Side-chain choices for a minibinder against the G domain of Era

How does a small protein grip a surface where greasy side chains lie among charged ones? It has to cover the hydrocarbon without stranding polar groups away from water. That is the problem posed by this site on the G domain of the GTPase Era from Coxiella burnetii.

Target sequence: YCGYAAIIGRPNVGKSTLLNQLLEQKISITSRKPQTTRYQILGVKTFKDIQVIYVDTPGLHAGTERTINRYMNRTARGALRDVDAIVFVIEPHWESQDAWVLDNLKEIETPVFLVINKVDKIKNRAELLPLIEKVSSLYAFQKITPLSAKTGDQVGTLEQAVHQLMPE

Starting binder, 81 residues: SELERLQQMHFNRLLFLIEEYHNVGMGIVNSGLSKAEKKKKLDELKAQFDEIAARHMPILSPAQKREIDRRVDEVRRLLFQ

Predicted starting complex, target first:
């Protein structure tokens, strides 16, 4: 089994921290040259007979200039169609930049896992219930996983869900 | 059908909510808090979950309602022994 997973989200949601946890080591990005015209390989995780190739879609960015970013967003949407899974990362709240990222997923059939990161910073974790109610009404996510990339809490749950989508 | 699609959307939403209800609840159960503090927090969690779930239960099919009830009962058995 071998497949591609894209990690997306607005800046500072903890994408690199999550990827470090998934790879069980810090990301070492030695080249920004993409393996294809559409995305850049960030790392490969092997678990038993499953390989997940984690990729970056550098053209996808919330809140940037419309003309240039429309062109780059079209390229990023093409890359999102080519991967086997999309990991969409947010913080424990929903912002306008998150809605903009979600907008780029609307015509893409690739399964999307929503990750609600930084749950270790919430005083009352029950507040995740109304958030999950809200975000699950916005898009048909394959799975919604509240987790902490910082502590590793529930990262294994996300990884198992991603493994189930990797093709032979 | 449109009804079946709507029912599936609300059913899946409840499954996500039940999973997090269980996770938050087990975090409270396994905490270092006193028994009285755990009970208070678990009662608050239950009330919040019940309020949210009540918005989604009416649309479900009878079979879906039975499955949700079974899953909620299992979570509550673990949290409110």
């Amino acid at each position: 089994y071998c497949g591609y997973a894209a990690i997306i989200g607005r800046p500072n949601v903890g994408k690199s921290t999550l990827l470090n946890q998934l790879l069980e080591q810090k990301i070492s990005i030695t080249s920004r040259k993409p393996q294809t015209t559409r995305y850049q390989i960030l790392g490969v995780k092997t678990f038993k007979d499953i390989q997940v190739i984690y990729v970056d879609t550098p053209g996808l960015h919330a809140g940037t200039e419309r003309t240039i970013n429309r062109y780059m967003n079209r390229t990023a949407r093409g890359a999102l169609r080519d991967v086997d899974a999309i990991v969409f990362v947010i913080e424990p709240h929903w912002e306008s930049q998150d809605a903009w990222v979600l907008d780029n997923l609307k015509e893409i059939e690739t399964p999307v896992f929503l990750v609600i990161n930084k749950v270790d910073k919430i005083k009352n974790r029950a507040e995740l219930l109304p958030l999950i109610e809200k975000v699950s009404s916005l898009y048909a996510f394959q799975k919604i996983t509240p987790l902490s990339a910082k502590t590793g809490d529930q990262v294994g749950t996300l990884e198992q869900a991603v493994h189930q989508l990797m093709p032979e | 059908s449109e009804l079946e699609r709507l029912q599936q959307m609300h059913f899946n939403r409840l499954l996500f909510l039940i999973e997090e209800y269980h996770n938050v609840g087990m975090g409270i159960v396994n905490s270092g808090l006193s028994k009285a503090e755990k009970k208070k927090k678990l009662d608050e969690l239950k009330a919040q979950f019940d309020e949210i779930a009540a918005r989604h239960m009416p649309i479900l099919s009878p079979a879906q309602k039975r499955e949700i009830d079974r899953r909620v009962d299992e979570v509550r058995r673990l949290l409110f022994q």

The structures and binding effects described here may be plausible, but all are computed rather than measured. Each variant is built on the current lead, the best design so far, and compared with it. Residues numbered above 100 always belong to the target.

1. Is binding to the target worse or better with R13T/V24I/H56V? Prediction: neither; about the same. On the binder's first helix, Thr13 keeps arginine's hydrogen bond to Ser136 but no longer reaches Glu133 or Ser137, while Ile24 rests against Arg125 as valine does. On the second helix, Val56 gives up histidine's hydrogen bond to Glu133, and elsewhere the salt bridge from binder Glu20 to Arg125 disappears. The contacts do not explain why these losses cost so little. The starting design remains the current lead.

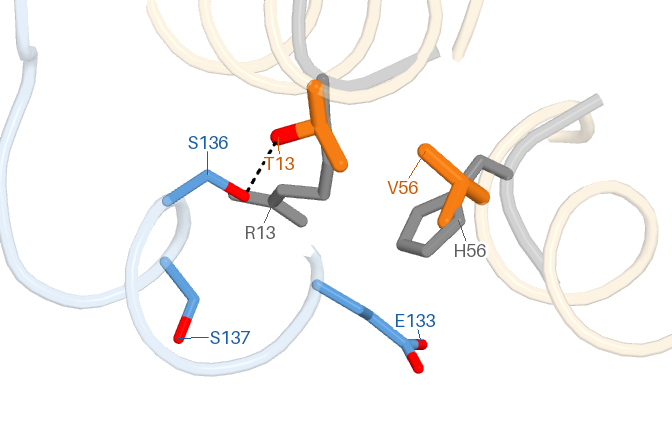
R13T and H56V near target Glu133, Ser136 and Ser137, with old side chains gray, new ones orange and target residues blue. Dashes in these pictures mark polar contacts in a single prediction; the text goes by what most predictions agree on, which may be fewer bonds.

2. How would V24E change the binder's engagement with the target? Prediction: it weakens engagement greatly. Binder Val24 lies against Arg125, and with glutamate there the complex has no reliable arrangement. An acid beside arginine looks attractive, but the cost of stripping water from a carboxylate may outweigh that attraction.

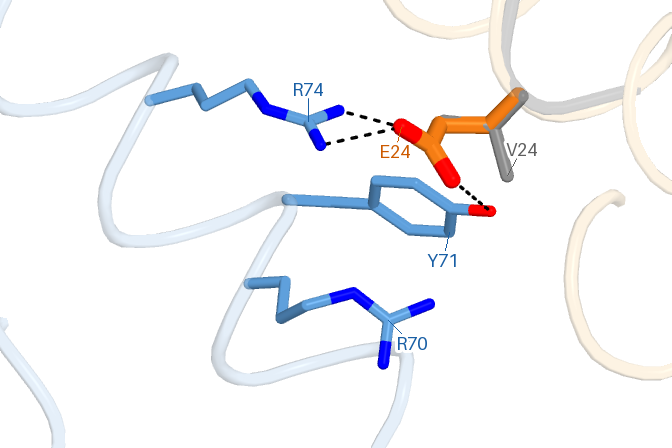
V24E, with the old binder laid onto the new pose, and target Arg70, Tyr71 and Arg74.

3. Does M9R strengthen how the binder holds onto the target? Prediction: yes, it strengthens binding. Neither methionine nor arginine at this first-helix position touches the target steadily. Binder Arg13 gains a hydrogen bond to the Ser136 backbone, while Gln48 loses one to the Ala126 backbone, a trade that leaves the improvement unexplained. This variant becomes the current lead.

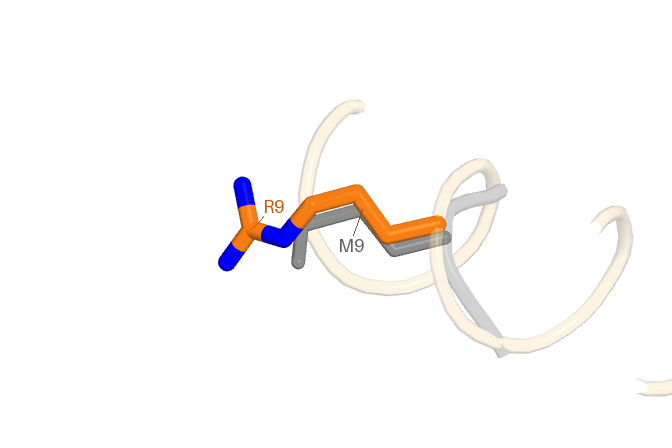
M9R, with no target residue close enough to be drawn.

4. Is R13Y a better binder, a worse binder, or equivalent? Prediction: a far worse binder. Binder Arg13 lies along Glu133, Ser136 and Ser137 and hydrogen-bonds to Ser136, whereas the tyrosine variant cannot be placed with confidence. A broad, rigid ring probably fits poorly against this end of the target helix.

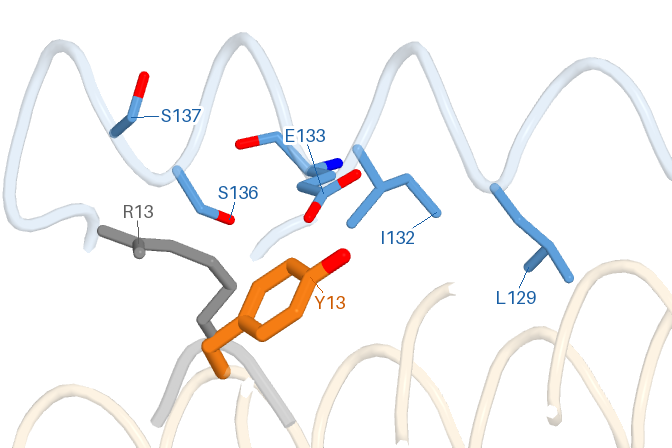
R13Y with target Leu129, Ile132, Glu133, Ser136 and Ser137.

5. Is binding worse or better with L45F/I52N? Prediction: far worse. On the binder's second helix, Leu45 only grazes the target, while Ile52 covers Leu129, Pro130 and Glu133. The variant's position is uncertain. Asparagine may be too polar for that patch, or phenylalanine too bulky at the edge, and the two effects cannot be separated.

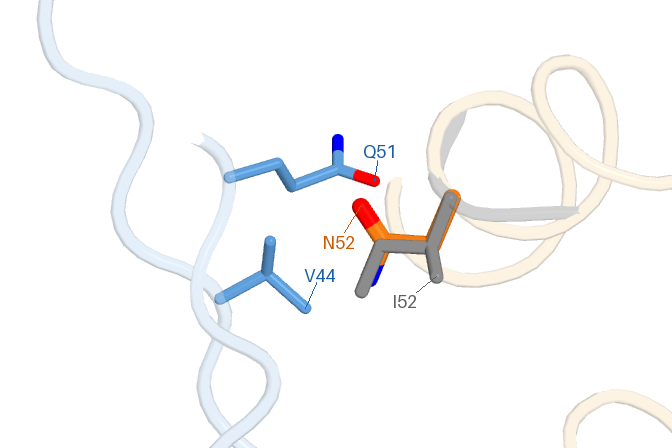
I52N, with the old binder laid onto the new pose, and target Val44 and Gln51.

6. How would R5K/I52M/R70K change engagement with the target? Prediction: it weakens engagement. Binder positions 5 and 70, on the first and third helices, make no lasting contact before or after. Met52 still meets Leu129 and Glu133 but misses Pro130, and binder Arg13 slips off Glu133. These losses may outweigh new contacts with Ala126, though no single mutation can be blamed.

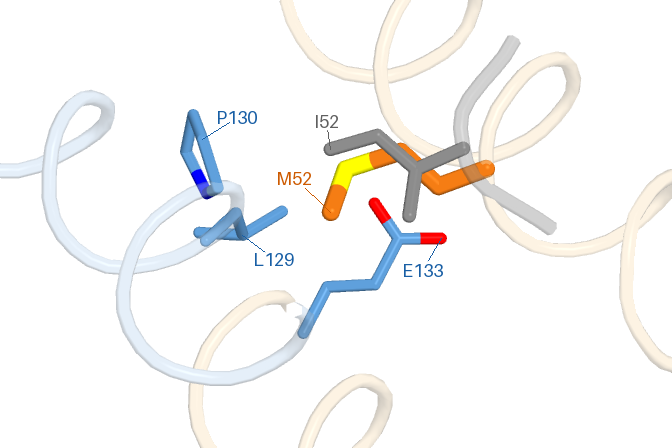
I52M with target Leu129, Pro130 and Glu133.

7. Does V24E strengthen the binder's hold now that it carries Arg9? Prediction: no, binding gets much weaker. Replacing the valine that touches Arg125 again leaves no trustworthy pose. The same result in two backgrounds suggests that the difficulty lies with glutamate at this position.

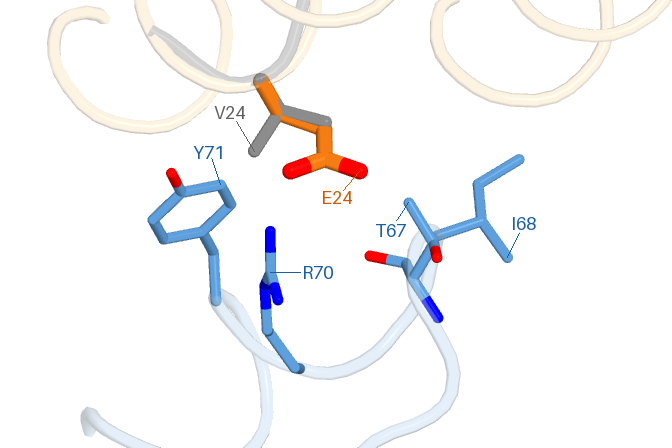
V24E, with the old binder laid onto the new pose, and target Thr67, Ile68, Arg70 and Tyr71.

8. Is R13Y/E19W better, worse, or equivalent? Prediction: a far worse binder. The first helix loses both Arg13, which bonds to Ser136, and Glu19, which forms a salt bridge with Lys143. No dependable complex emerges. Since R13Y alone is already so damaging, this says little about tryptophan at 19.

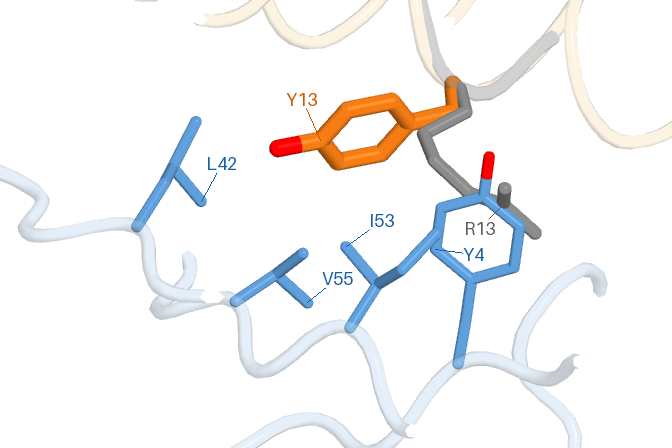
R13Y, with the old binder laid onto the new pose, and target Tyr4, Leu42, Ile53 and Val55.

9. Is binding worse or better with R13T/Q48M? Prediction: better. Binder Thr13 touches only Ser136 but keeps a hydrogen bond to it. On the second helix, Gln48 meets just Ala126, whereas methionine also reaches Leu129. Covering that leucine with a nonpolar side chain plausibly helps, although this pair alone cannot assign the credit. Both mutations enter the current lead.

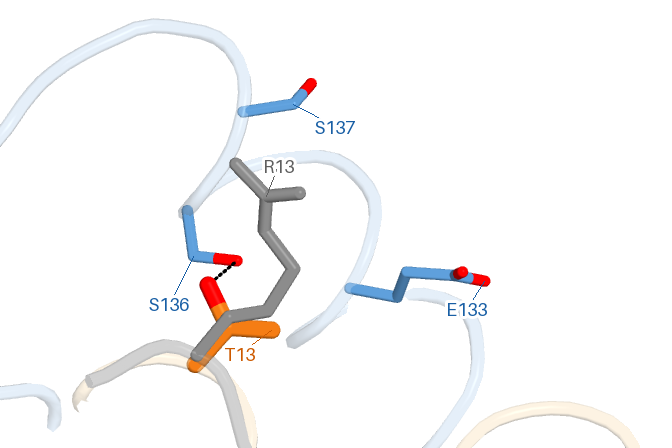
R13T with target Glu133, Ser136 and Ser137.

10. How would R9L/E20W/M48I change engagement? Prediction: it weakens engagement greatly. In the current lead, Arg9 hydrogen-bonds to the Ser137 backbone, which a leucine side chain cannot do. Trp20, on the first helix, keeps glutamate's contacts with Leu128, Leu129, Ile132 and Pro146, but trades the Arg125 salt bridge for packing and a backbone hydrogen bond. Ile48 loses Ala126, and Thr13 loses its bond to Ser136. Extra packing apparently fails to repay the lost polar pairings, though each mutation's share is unknown.

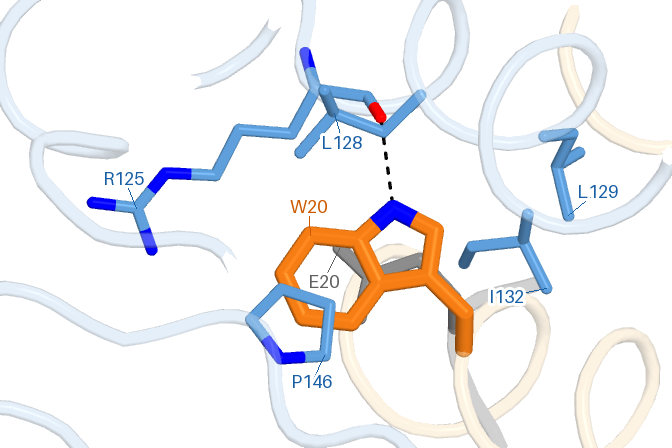
E20W with target Arg125, Leu128, Leu129, Ile132 and Pro146.

11. Does M48Q strengthen the binder's hold? Prediction: no, binding gets weaker. Glutamine adds a hydrogen bond to the Ala126 backbone but lets go of Leu129, and binder Leu45 loses contact with Ala126. This single reversal isolates position 48, where nonpolar coverage seems to be worth more than the hydrogen bond. The current lead keeps Met48.

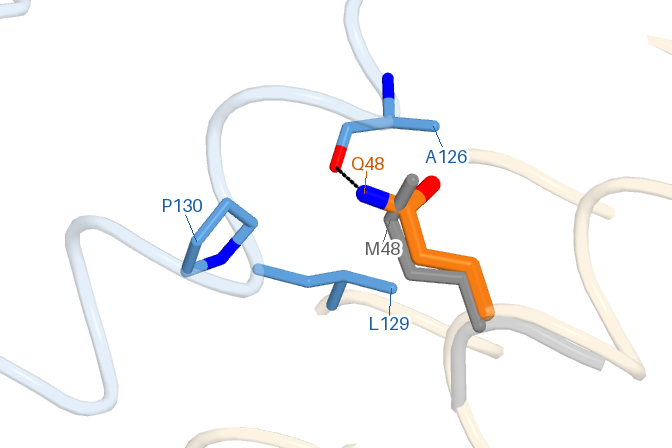
M48Q with target Ala126, Leu129 and Pro130.

12. Is F16D/V24T/M48L better, worse, or equivalent? Prediction: a slightly better binder. Phe16, on the binder's first helix, leans on Lys143 and Ile144 in a target strand. Aspartate leaves Lys143 but stays against Ile144 and hydrogen-bonds to its backbone. Thr24, similar in shape to valine, touches Ala126 as well as Arg125, and Leu48 preserves methionine's contacts. The small gain belongs to the set, and all three join the current lead.

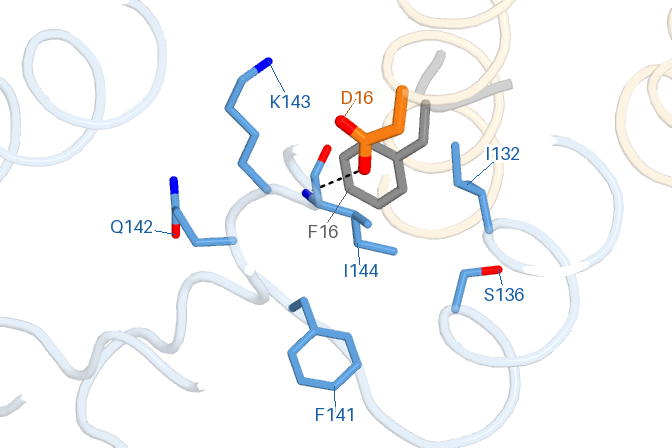
F16D with nearby target residues, including Gln142, Lys143 and Ile144.

13. Is binding worse or better with T24I? Prediction: neither; essentially unchanged. Isoleucine keeps the contact with Arg125 and exchanges Ala126 for Leu129. Elsewhere, binder Asn23 gains a hydrogen bond to Gln154 as Arg9 loses one to Ser136. A compact, branched shape seems to matter more here than the hydroxyl group. Thr24 stays.

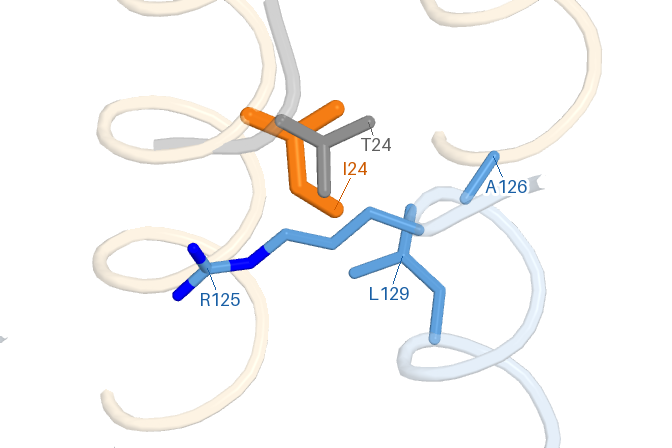
T24I with target Arg125, Ala126 and Leu129.

14. How would D16F change engagement? Prediction: it leaves engagement about the same. The ring regains Lys143 and forfeits the bond to the Ile144 backbone, while some contacts of binder Arg9 and Glu20 shift or lapse. Packing and hydrogen bonding appear to be comparable ways of meeting this strand, so Asp16 alone is unlikely to explain the gain in variant 12. The current lead is unchanged.

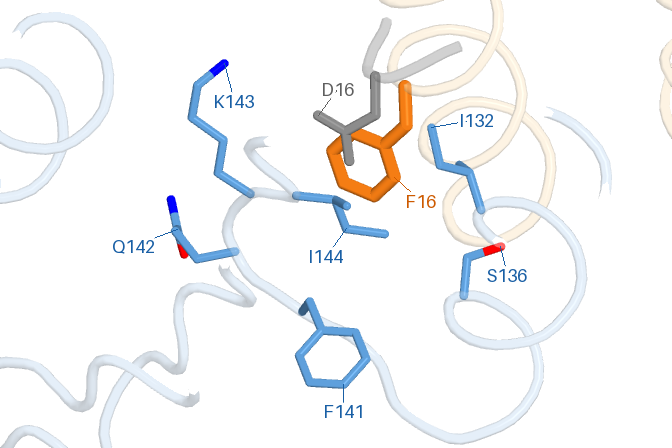
D16F with nearby target residues, including Phe141, Lys143 and Ile144.

15. Does L6E/D16F/I52M strengthen the binder's hold? Prediction: no, binding stays roughly where it was. Position 6 on the first helix has no steady target partner either way. Binder Phe16 replaces the backbone bond with packing across Ser136, Lys143 and Ile144, and Arg9 loses its hydrogen bonds. Met52 keeps all of isoleucine's partners, including Pro130, which may be why this variant fares differently from variant 6. None of these mutations is kept.

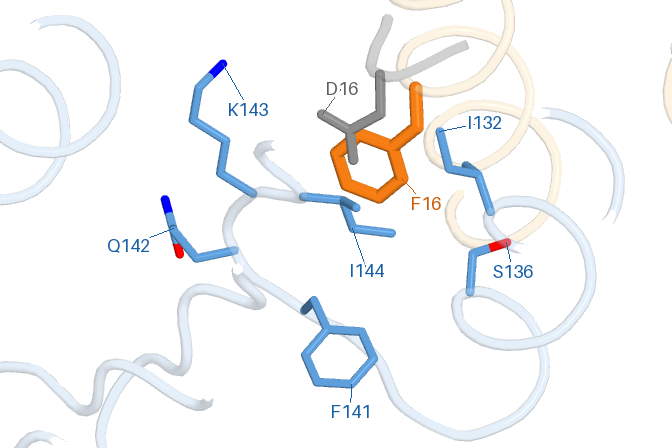
D16F with nearby target residues, including Ser136, Lys143 and Ile144.

16. Is I52M/A53K/L79F better, worse, or equivalent? Prediction: roughly equivalent. Binder Met52 again covers Leu129, Pro130 and Glu133, while positions 53 and 79, on the second and third helices, make no stable contact. Some packing against Ala126 and Pro146 is lost at little apparent cost. The current lead stands.

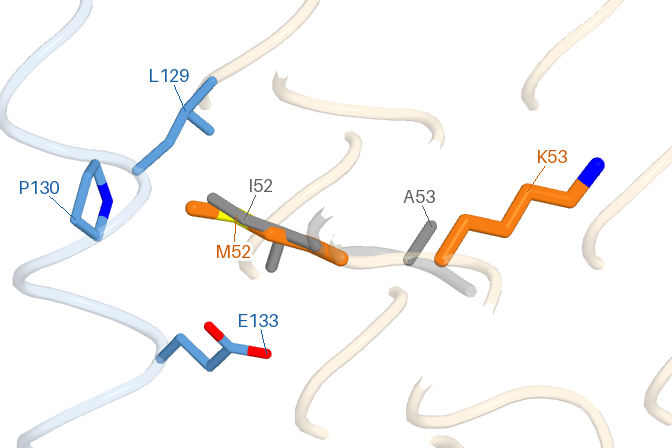
I52M and A53K with target Leu129, Pro130 and Glu133.

17. Is binding worse or better with R9F/H56E? Prediction: far worse. In the current lead, Arg9 hydrogen-bonds to the backbone of Ser136 and Ser137 and touches Ala140, while His56 bonds to Glu133. The variant settles into no convincing pose. Phenylalanine cannot donate arginine's hydrogen bonds, and Glu56 would face a like charge, so either mutation could be responsible.

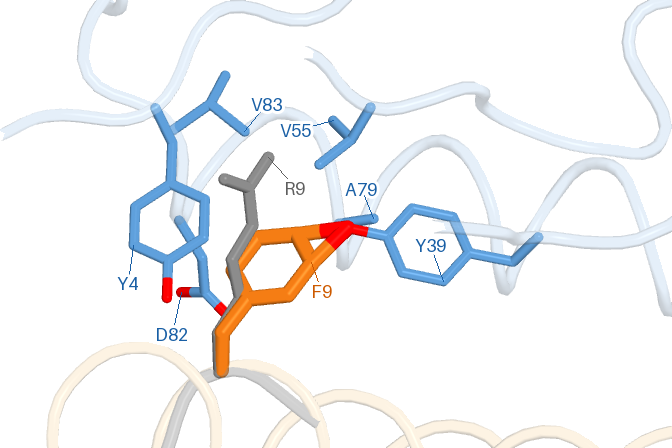
R9F, with the old binder laid onto the new pose, and target residues including Tyr4, Tyr39 and Asp82.

The best design overall is variant 12, which differs from the start by M9R/R13T/F16D/V24T/Q48L. It is predicted to bind far better than the starting design, and its interface is modelled with confidence.

Final sequence: SELERLQQRHFNTLLDLIEEYHNTGMGIVNSGLSKAEKKKKLDELKALFDEIAARHMPILSPAQKREIDRRVDEVRRLLFQ

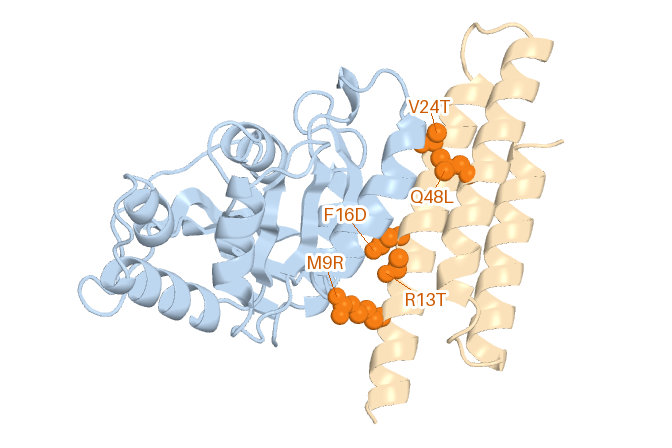
The whole final complex, with the target pale blue, the binder pale orange and side chains that differ from the start shown as orange spheres.

What does this target want from a binder? The predictions favor a nonpolar center around target Leu129, covered by binder Leu17, Leu48 and Ile52, with Leu45 beside Ala126. The clearest evidence is at position 48, where methionine outperforms glutamine and leucine makes the same contacts as methionine. Position 52 suits isoleucine and sometimes tolerates methionine.

Around that center, the favored design pairs binder Glu19 with Lys143, Glu20 with Arg125, and Arg55 and His56 with Glu133, although none of these pairings is tested alone. Arginine is preferred to methionine at position 9, where it can reach the target backbone. Position 13 accepts threonine or arginine bonded to Ser136, position 16 takes aspartate or phenylalanine, and position 24 suits an uncharged, branched residue such as threonine, valine or isoleucine.

The predictions argue most directly against glutamate at 24 and tyrosine at 13. With less certainty, because the mutations come in groups, they also discourage nonpolar replacements for Arg9, tryptophan at 20, asparagine at 52 and an acid at 56 facing Glu133.